# Substitutions in a helical minibinder against a DUF5655 protein

The site on this DUF5655 domain-containing protein from Bacillaceae poses a mixed chemical problem. Its largely helical surface combines aromatic and aliphatic side chains with basic and acidic ones, so a binder must cover nonpolar surface while accommodating charges of both signs. All structures and outcomes here are computed, and experiments might show something different.

Target sequence: MNEIFSQYRFKPTKETTKATEYEHIISRDIIYTQNTKGINIVLHPDTAESLRLVQKSGGPVHSTALSAYPKRLNGGKTPIHYGYSFKFQSEEELDQFLKWLDDLFCCR

Starting 71-residue minibinder: NHHMTEKEKEKEREKIIAMMIQAAKDAIEAFEDLRRLRRQGASKDEQRIAFMLGLYYLEMLAILAERLKQL

Predicted complex (target, then binder):
Amino acid sequence: MNEIFSQYRFKPTKETTKATEYEHIISRDIIYTQNTKGINIVLHPDTAESLRLVQKSGGPVHSTALSAYPKRLNGGKTPIHYGYSFKFQSEEELDQFLKWLDDLFCCR
Amino acid sequence: NHHMTEKEKEKEREKIIAMMIQAAKDAIEAFEDLRRLRRQGASKDEQRIAFMLGLYYLEMLAILAERLKQL
Repeated sequence: MNEIFSQYRFKPTKETTKATEYEHIISRDIIYTQNTKGINIVLHPDTAESLRLVQKSGGPVHSTALSAYPKRLNGGKTPIHYGYSFKFQSEEELDQFLKWLDDLFCCR
Repeated sequence: NHHMTEKEKEKEREKIIAMMIQAAKDAIEAFEDLRRLRRQGASKDEQRIAFMLGLYYLEMLAILAERLKQL
């Protein structure tokens, strides 16, 4: 898992029981994987919006583990960090998504 | 080492075809967004993002097609 991320210049910067944080070494953009079943990426809300991916996502996810992301209320009284979740059916699909993301992050 | 039965292969083919159809739809949507953004005089960055998104879905379609050929 970490090898595919480092191939596209993402390095792990924080690991918790719920998620792994990766930072793109060129753009400094942060993405996450959640420690759930399946292959997933969580994007920063501003990133998802600017890349036109919000409507293609599995929807918002809230977690205290997304500590680099902004907070938003989710039915409770205390704002919780959130991002937009994307799921993949194979490592090949993840590879293509990270390759594309690396290209976009490098052109900033 | 999993050896797929013919029934399992056919189920996987149907899944891949459905994913290909969705990728094609997503590519078309992205290129339609590109056309709209150009007509509206959107920034070059906005236009580039829509274009690159369309290309992403086309590359995904190609990957799925190759997988289908191998089944």

Each mutant is compared with the parent sequence, meaning the best design up to that point.

## Aspartate 33 to tyrosine

Asp33, in the binder's first helix, rests against target Arg52 and forms a salt bridge with it. If the binder takes on tyrosine here, its predicted engagement with the target is impaired. Tyr33 still touches Arg52, but a neutral ring probably cannot make up for the lost charge pair.

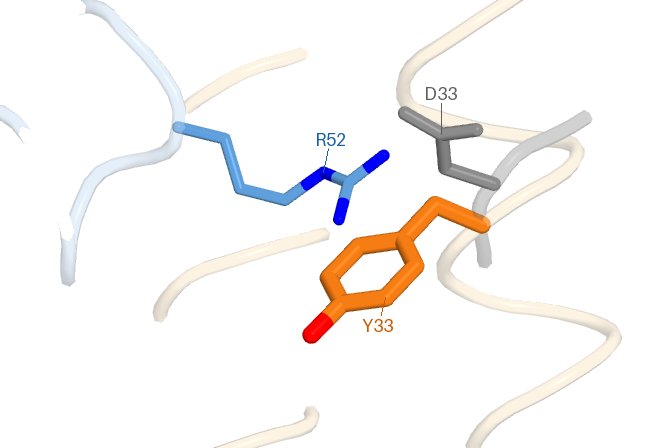
Aspartate 33 to tyrosine, with the old side chain in gray, the new one in orange and target Arg52 in blue. Dashes in these pictures mark polar contacts in a single prediction; some don't hold up in repeat predictions, and the text doesn't count them.

## Tyrosine 56 to tryptophan and arginine 67 to valine

In the binder's second helix, Tyr56 lies against target Gln96, Phe97 and Trp100, while Arg67 pairs with target Glu92 and Glu93. Predicted binding falls far below the parent's. The mutant has no reliable bound arrangement, and either the larger ring or the lost charge could be responsible.

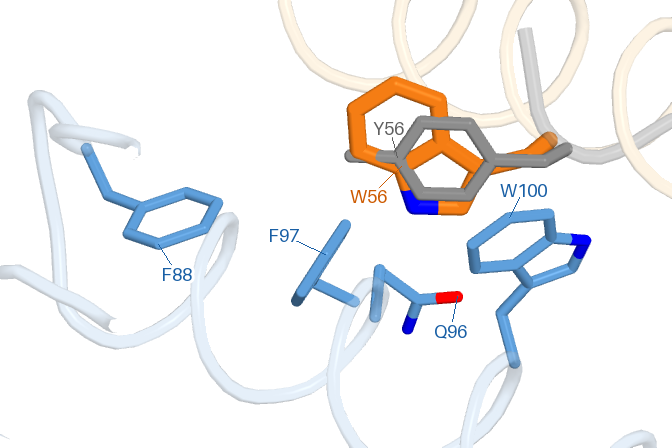
Tyrosine 56 to tryptophan, with target Phe88, Gln96, Phe97 and Trp100.

## Isoleucine 63 to leucine

Ile63, in the second helix, contacts target Glu92 and Gln96. Leucine makes for a better predicted binder, and this mutant becomes the parent sequence. Leu63 touches the same residues, so the contacts do not explain the gain, though leucine's greater preference for helices may contribute.

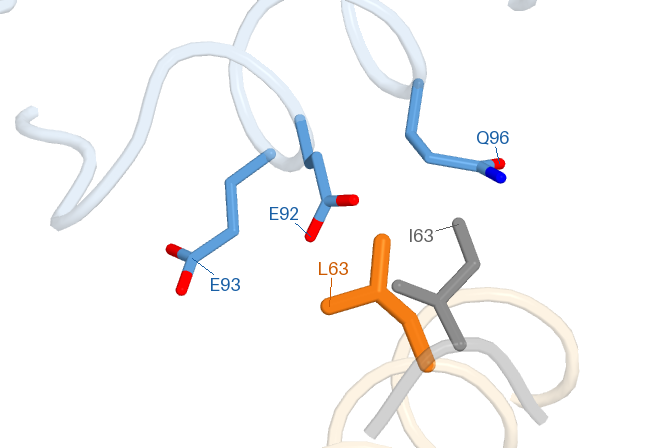
Isoleucine 63 to leucine, with target Glu92, Glu93 and Gln96.

## Methionine 60 to proline

Met60 extends from the second helix to target Glu93. Proline here seems strongly unfavorable to modelled binding. The binder can no longer be placed with confidence, plausibly because proline lacks the backbone amide hydrogen that a helix needs.

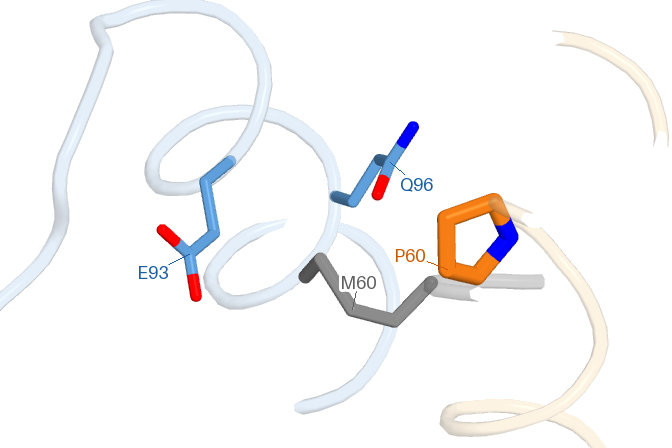
Methionine 60 to proline, with target Glu93 and Gln96.

## Glutamate 29 to tyrosine

Glu29, in the first helix, forms a salt bridge with target Lys56. With tyrosine, predicted affinity is sharply down. Tyr29 only grazes Lys56, and binder Ile49 loses contact with target Arg52, suggesting that the charge pair helps seat neighboring parts of the interface.

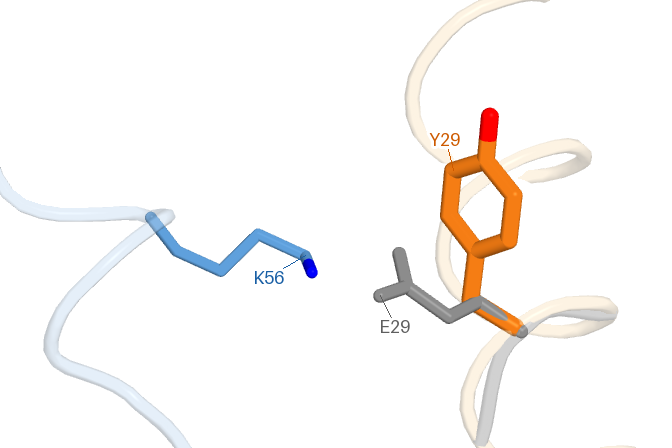
Glutamate 29 to tyrosine, with target Lys56.

## Aspartate 33 to glutamate and tyrosine 56 to isoleucine

Binder Asp33 pairs with target Arg52, and binder Tyr56 meets target Gln96, Phe97 and Trp100. As far as predicted binding goes, these substitutions are highly detrimental. No dependable complex emerges. Since glutamate keeps the charge, loss of the ring is the likelier cause, but the two effects are not separated.

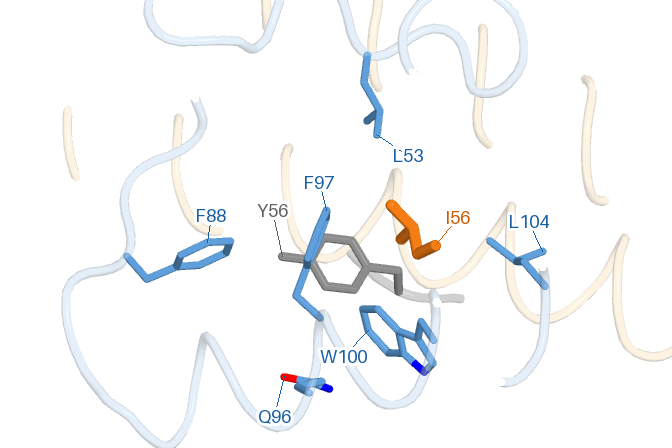
Tyrosine 56 to isoleucine, with target residues including Gln96, Phe97 and Trp100.

## Aspartate 45 to glutamate and glutamate 59 to glycine

In the second helix, Asp45 has no persistent target contact, and Glu59 now only brushes target Gln96. If the binder takes on both substitutions, its engagement is expected to be enhanced, and both are carried forward. Glu45 and Gly59 are as little involved as their predecessors, although binder Leu63 gains contact with target Glu93. Removing an acid near the target's glutamates may ease repulsion, but neither substitution can be credited alone.

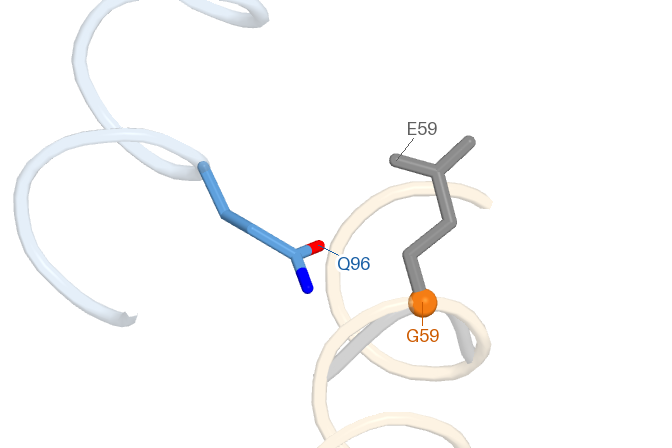
Glutamate 59 to glycine, with target Gln96.

## Leucine 53 to aspartate and leucine 63 to glutamate

Along the second helix, binder Leu53 lies against target Arg52 and Trp100, and binder Leu63 against target Glu92 and Glu93. Computed binding drops steeply relative to the parent. No trustworthy placement is found. Burying a carboxylate beside tryptophan and bringing another near two glutamates could each be costly.

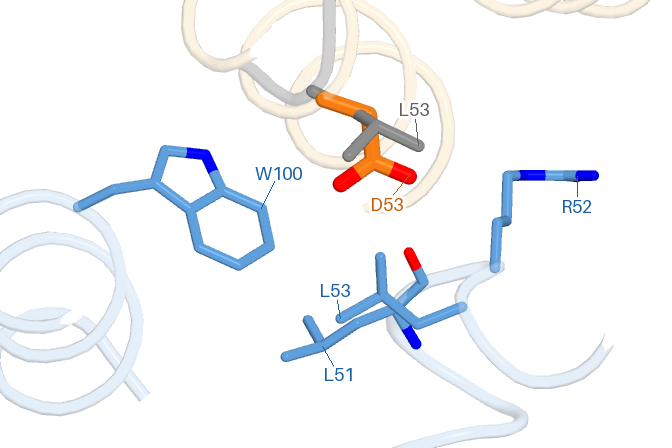
Leucine 53 to aspartate, laid onto the earlier design's pose, with target Leu51, Arg52, Leu53 and Trp100.

## Leucine 53 to glycine and glycine 59 to aspartate

Binder Leu53 contacts target Arg52 and Trp100, whereas Gly59 scarcely reaches target Gln96. These substitutions make for a much worse predicted binder. Gly53 keeps only a trace of contact with Trp100 and Asp59 remains marginal, though binder Arg48 now meets target Leu104. Lost nonpolar packing is a plausible cause, with the restored acid possibly contributing.

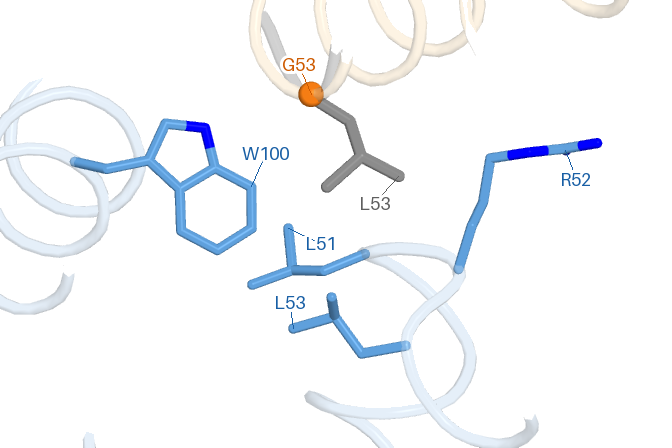
Leucine 53 to glycine, with target Leu51, Arg52, Leu53 and Trp100.

## Glutamate 29 to glutamine and tyrosine 56 to leucine

Binder Glu29 pairs with target Lys56, while binder Tyr56 sits against target Gln96, Phe97 and Trp100. Placed in the parent, the combination seems very unfavorable to modelled binding. The binder shifts, Gln29 has no stable partner, and binder Arg67 loses its salt bridge to target Glu93. Leu56 contacts target Val54, Phe97 and Trp100, with a backbone hydrogen bond to the last. These contacts apparently do not offset the combined loss of charge and ring.

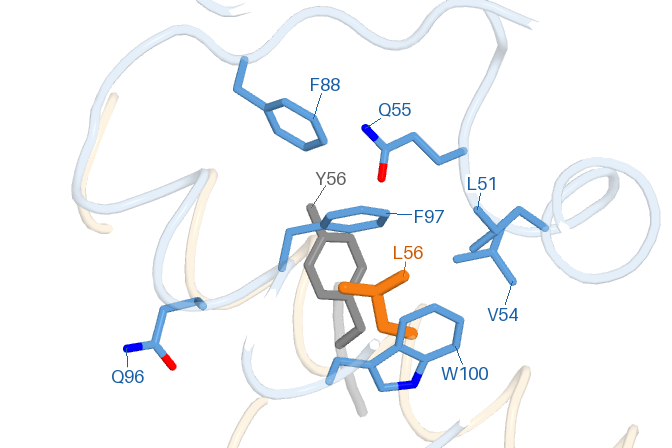
Tyrosine 56 to leucine, with target residues including Val54, Gln96, Phe97 and Trp100.

## Leucine 53 to methionine

Here binder Leu53, which touches target Arg52 and Trp100, is replaced on its own. Predicted affinity is far lower. Met53 keeps Trp100 but exchanges Arg52 for the target's own Leu53, and binder Arg48 gains a hydrogen bond to the backbone of target Cys107. Hydrophobicity alone appears insufficient, and leucine's branched shape probably fits better than a longer, flexible chain.

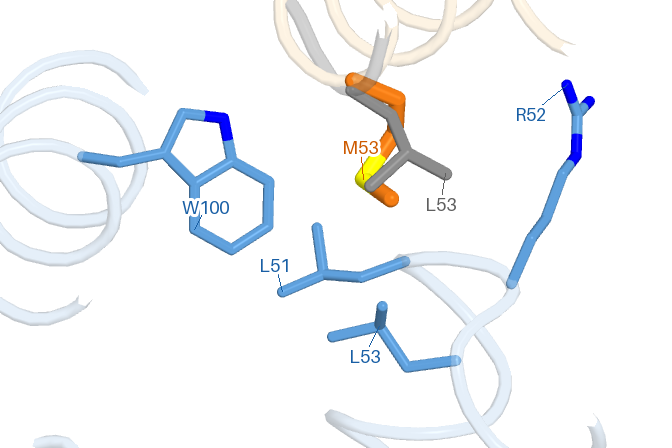
Leucine 53 to methionine, with target Leu51, Arg52, Leu53 and Trp100.

## Tyrosine 56 to phenylalanine

This substitution removes only the hydroxyl from the binder ring that meets target Gln96, Phe97 and Trp100. For predicted binding, it is detrimental. Phe56 retains all three neighbors, so the contacts leave the decline unexplained, although the comparison implies a role for the hydroxyl.

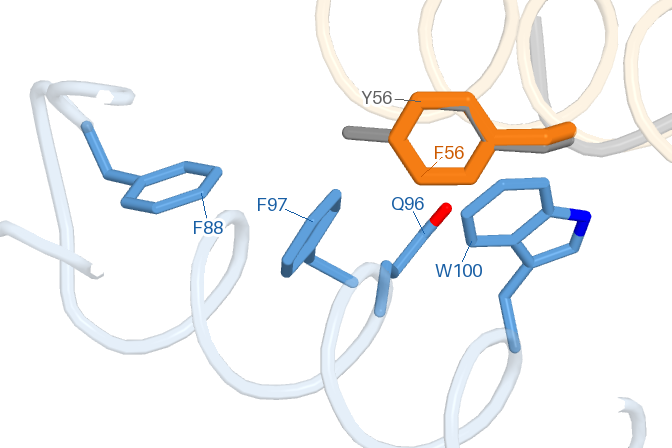
Tyrosine 56 to phenylalanine, with target Phe88, Gln96, Phe97 and Trp100.

## Aspartate 26 to leucine

Asp26, in the first helix, lies against target Lys56 and forms a salt bridge with it. If the binder takes on leucine, its engagement is expected to be severely impaired. Its position on the target becomes uncertain, suggesting that this charge pair is an anchor that a nonpolar side chain cannot replace.

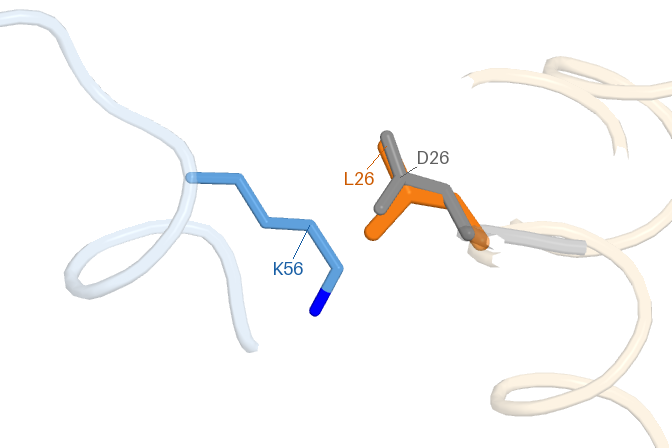
Aspartate 26 to leucine, with target Lys56.

## Leucine 63 to serine

Binder Leu63 rests on target Glu92 and Glu93. With serine, computed binding is down against the parent. Ser63 forms a hydrogen bond to Glu92, but neither it nor binder Met60 keeps contact with Glu93. An exposed hydrogen bond, competing with water, is probably worth less than the packing it replaces.

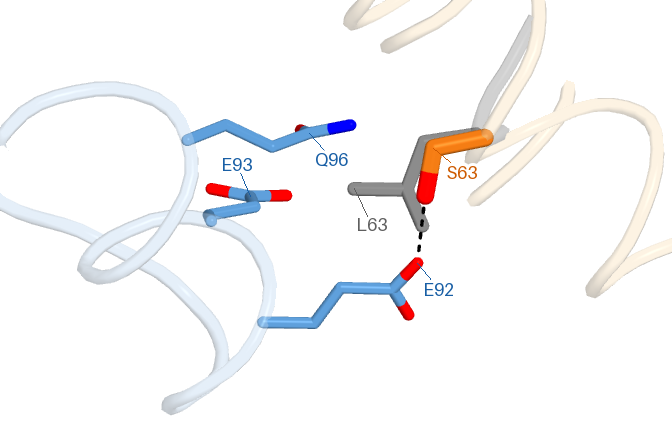
Leucine 63 to serine, with target Glu92, Glu93 and Gln96.

## Methionine 60 to serine

In the parent, Met60 lies along target Glu93. Serine makes for a worse predicted binder. Ser60 only skims target Gln96 and seems too short to cover Glu93. Like proline, though less severely, it is also a poorer helix former than methionine.

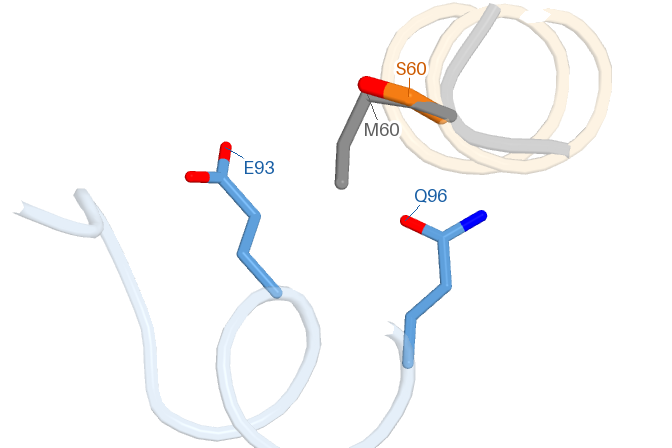
Methionine 60 to serine, with target Glu93 and Gln96.

## Methionine 19 to arginine

Met19, in the first helix, touches Gln89 in a target loop. Arginine seems favorable to modelled binding and is retained. Arg19 keeps the Gln89 contact and adds a salt bridge to target Glu93. Its long chain probably preserves methionine's packing while delivering a complementary charge.

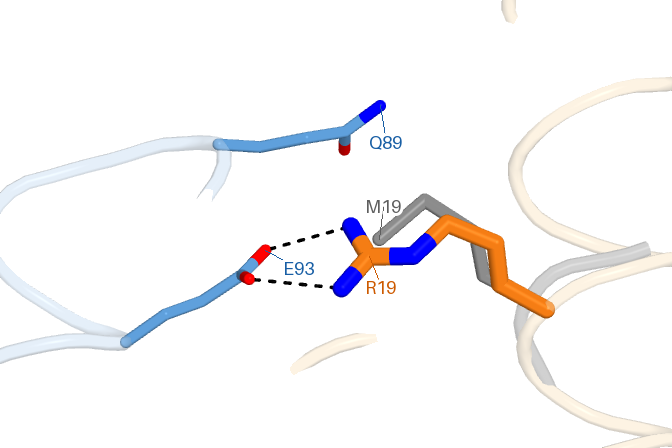
Methionine 19 to arginine, with target Gln89 and Glu93.

## The resulting design and the preferences of the site

The best design combines methionine 19 to arginine, aspartate 45 to glutamate, glutamate 59 to glycine and isoleucine 63 to leucine. It is predicted to bind far better than the starting design, and its interface is modelled with confidence.

Final sequence: NHHMTEKEKEKEREKIIARMIQAAKDAIEAFEDLRRLRRQGASKEEQRIAFMLGLYYLGMLALLAERLKQL

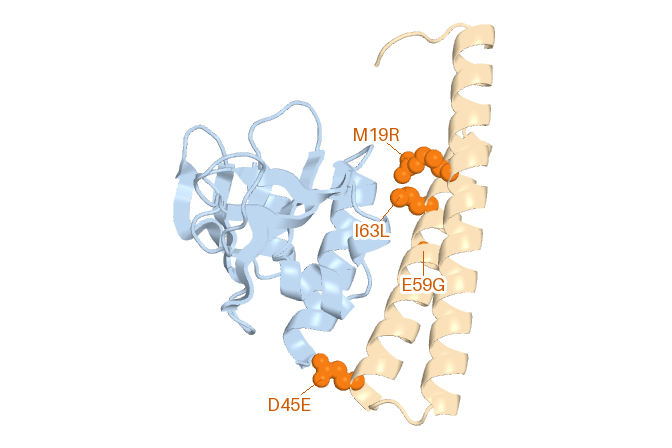
The final complex, with the target in pale blue, the binder in pale orange and side chains that differ from the start as orange spheres.

On the binder's first helix, the predictions favor complementary charges: acids at 26 and 29 facing target Lys56, an acid at 33 facing target Arg52, and arginine at 19 reaching target Glu93. On the second, they favor closely matched shapes: leucine at 53 against target Arg52 and Trp100, tyrosine at 56 against target Phe97 and Trp100, methionine at 60 along target Glu93, and leucine at 63 across target Glu92, Glu93 and Gln96. Binder Arg48, Ile49 and Met52 also contact the target, but their alternatives are untested, and Glu45 and Gly59 are supported only as a pair.

The predictions argue against replacing the first helix's paired acids with uncharged residues, putting proline at 60, or shortening 60 or 63 to serine. Near target Trp100, they disfavor even conservative substitutions, such as methionine at binder position 53 or phenylalanine at 56.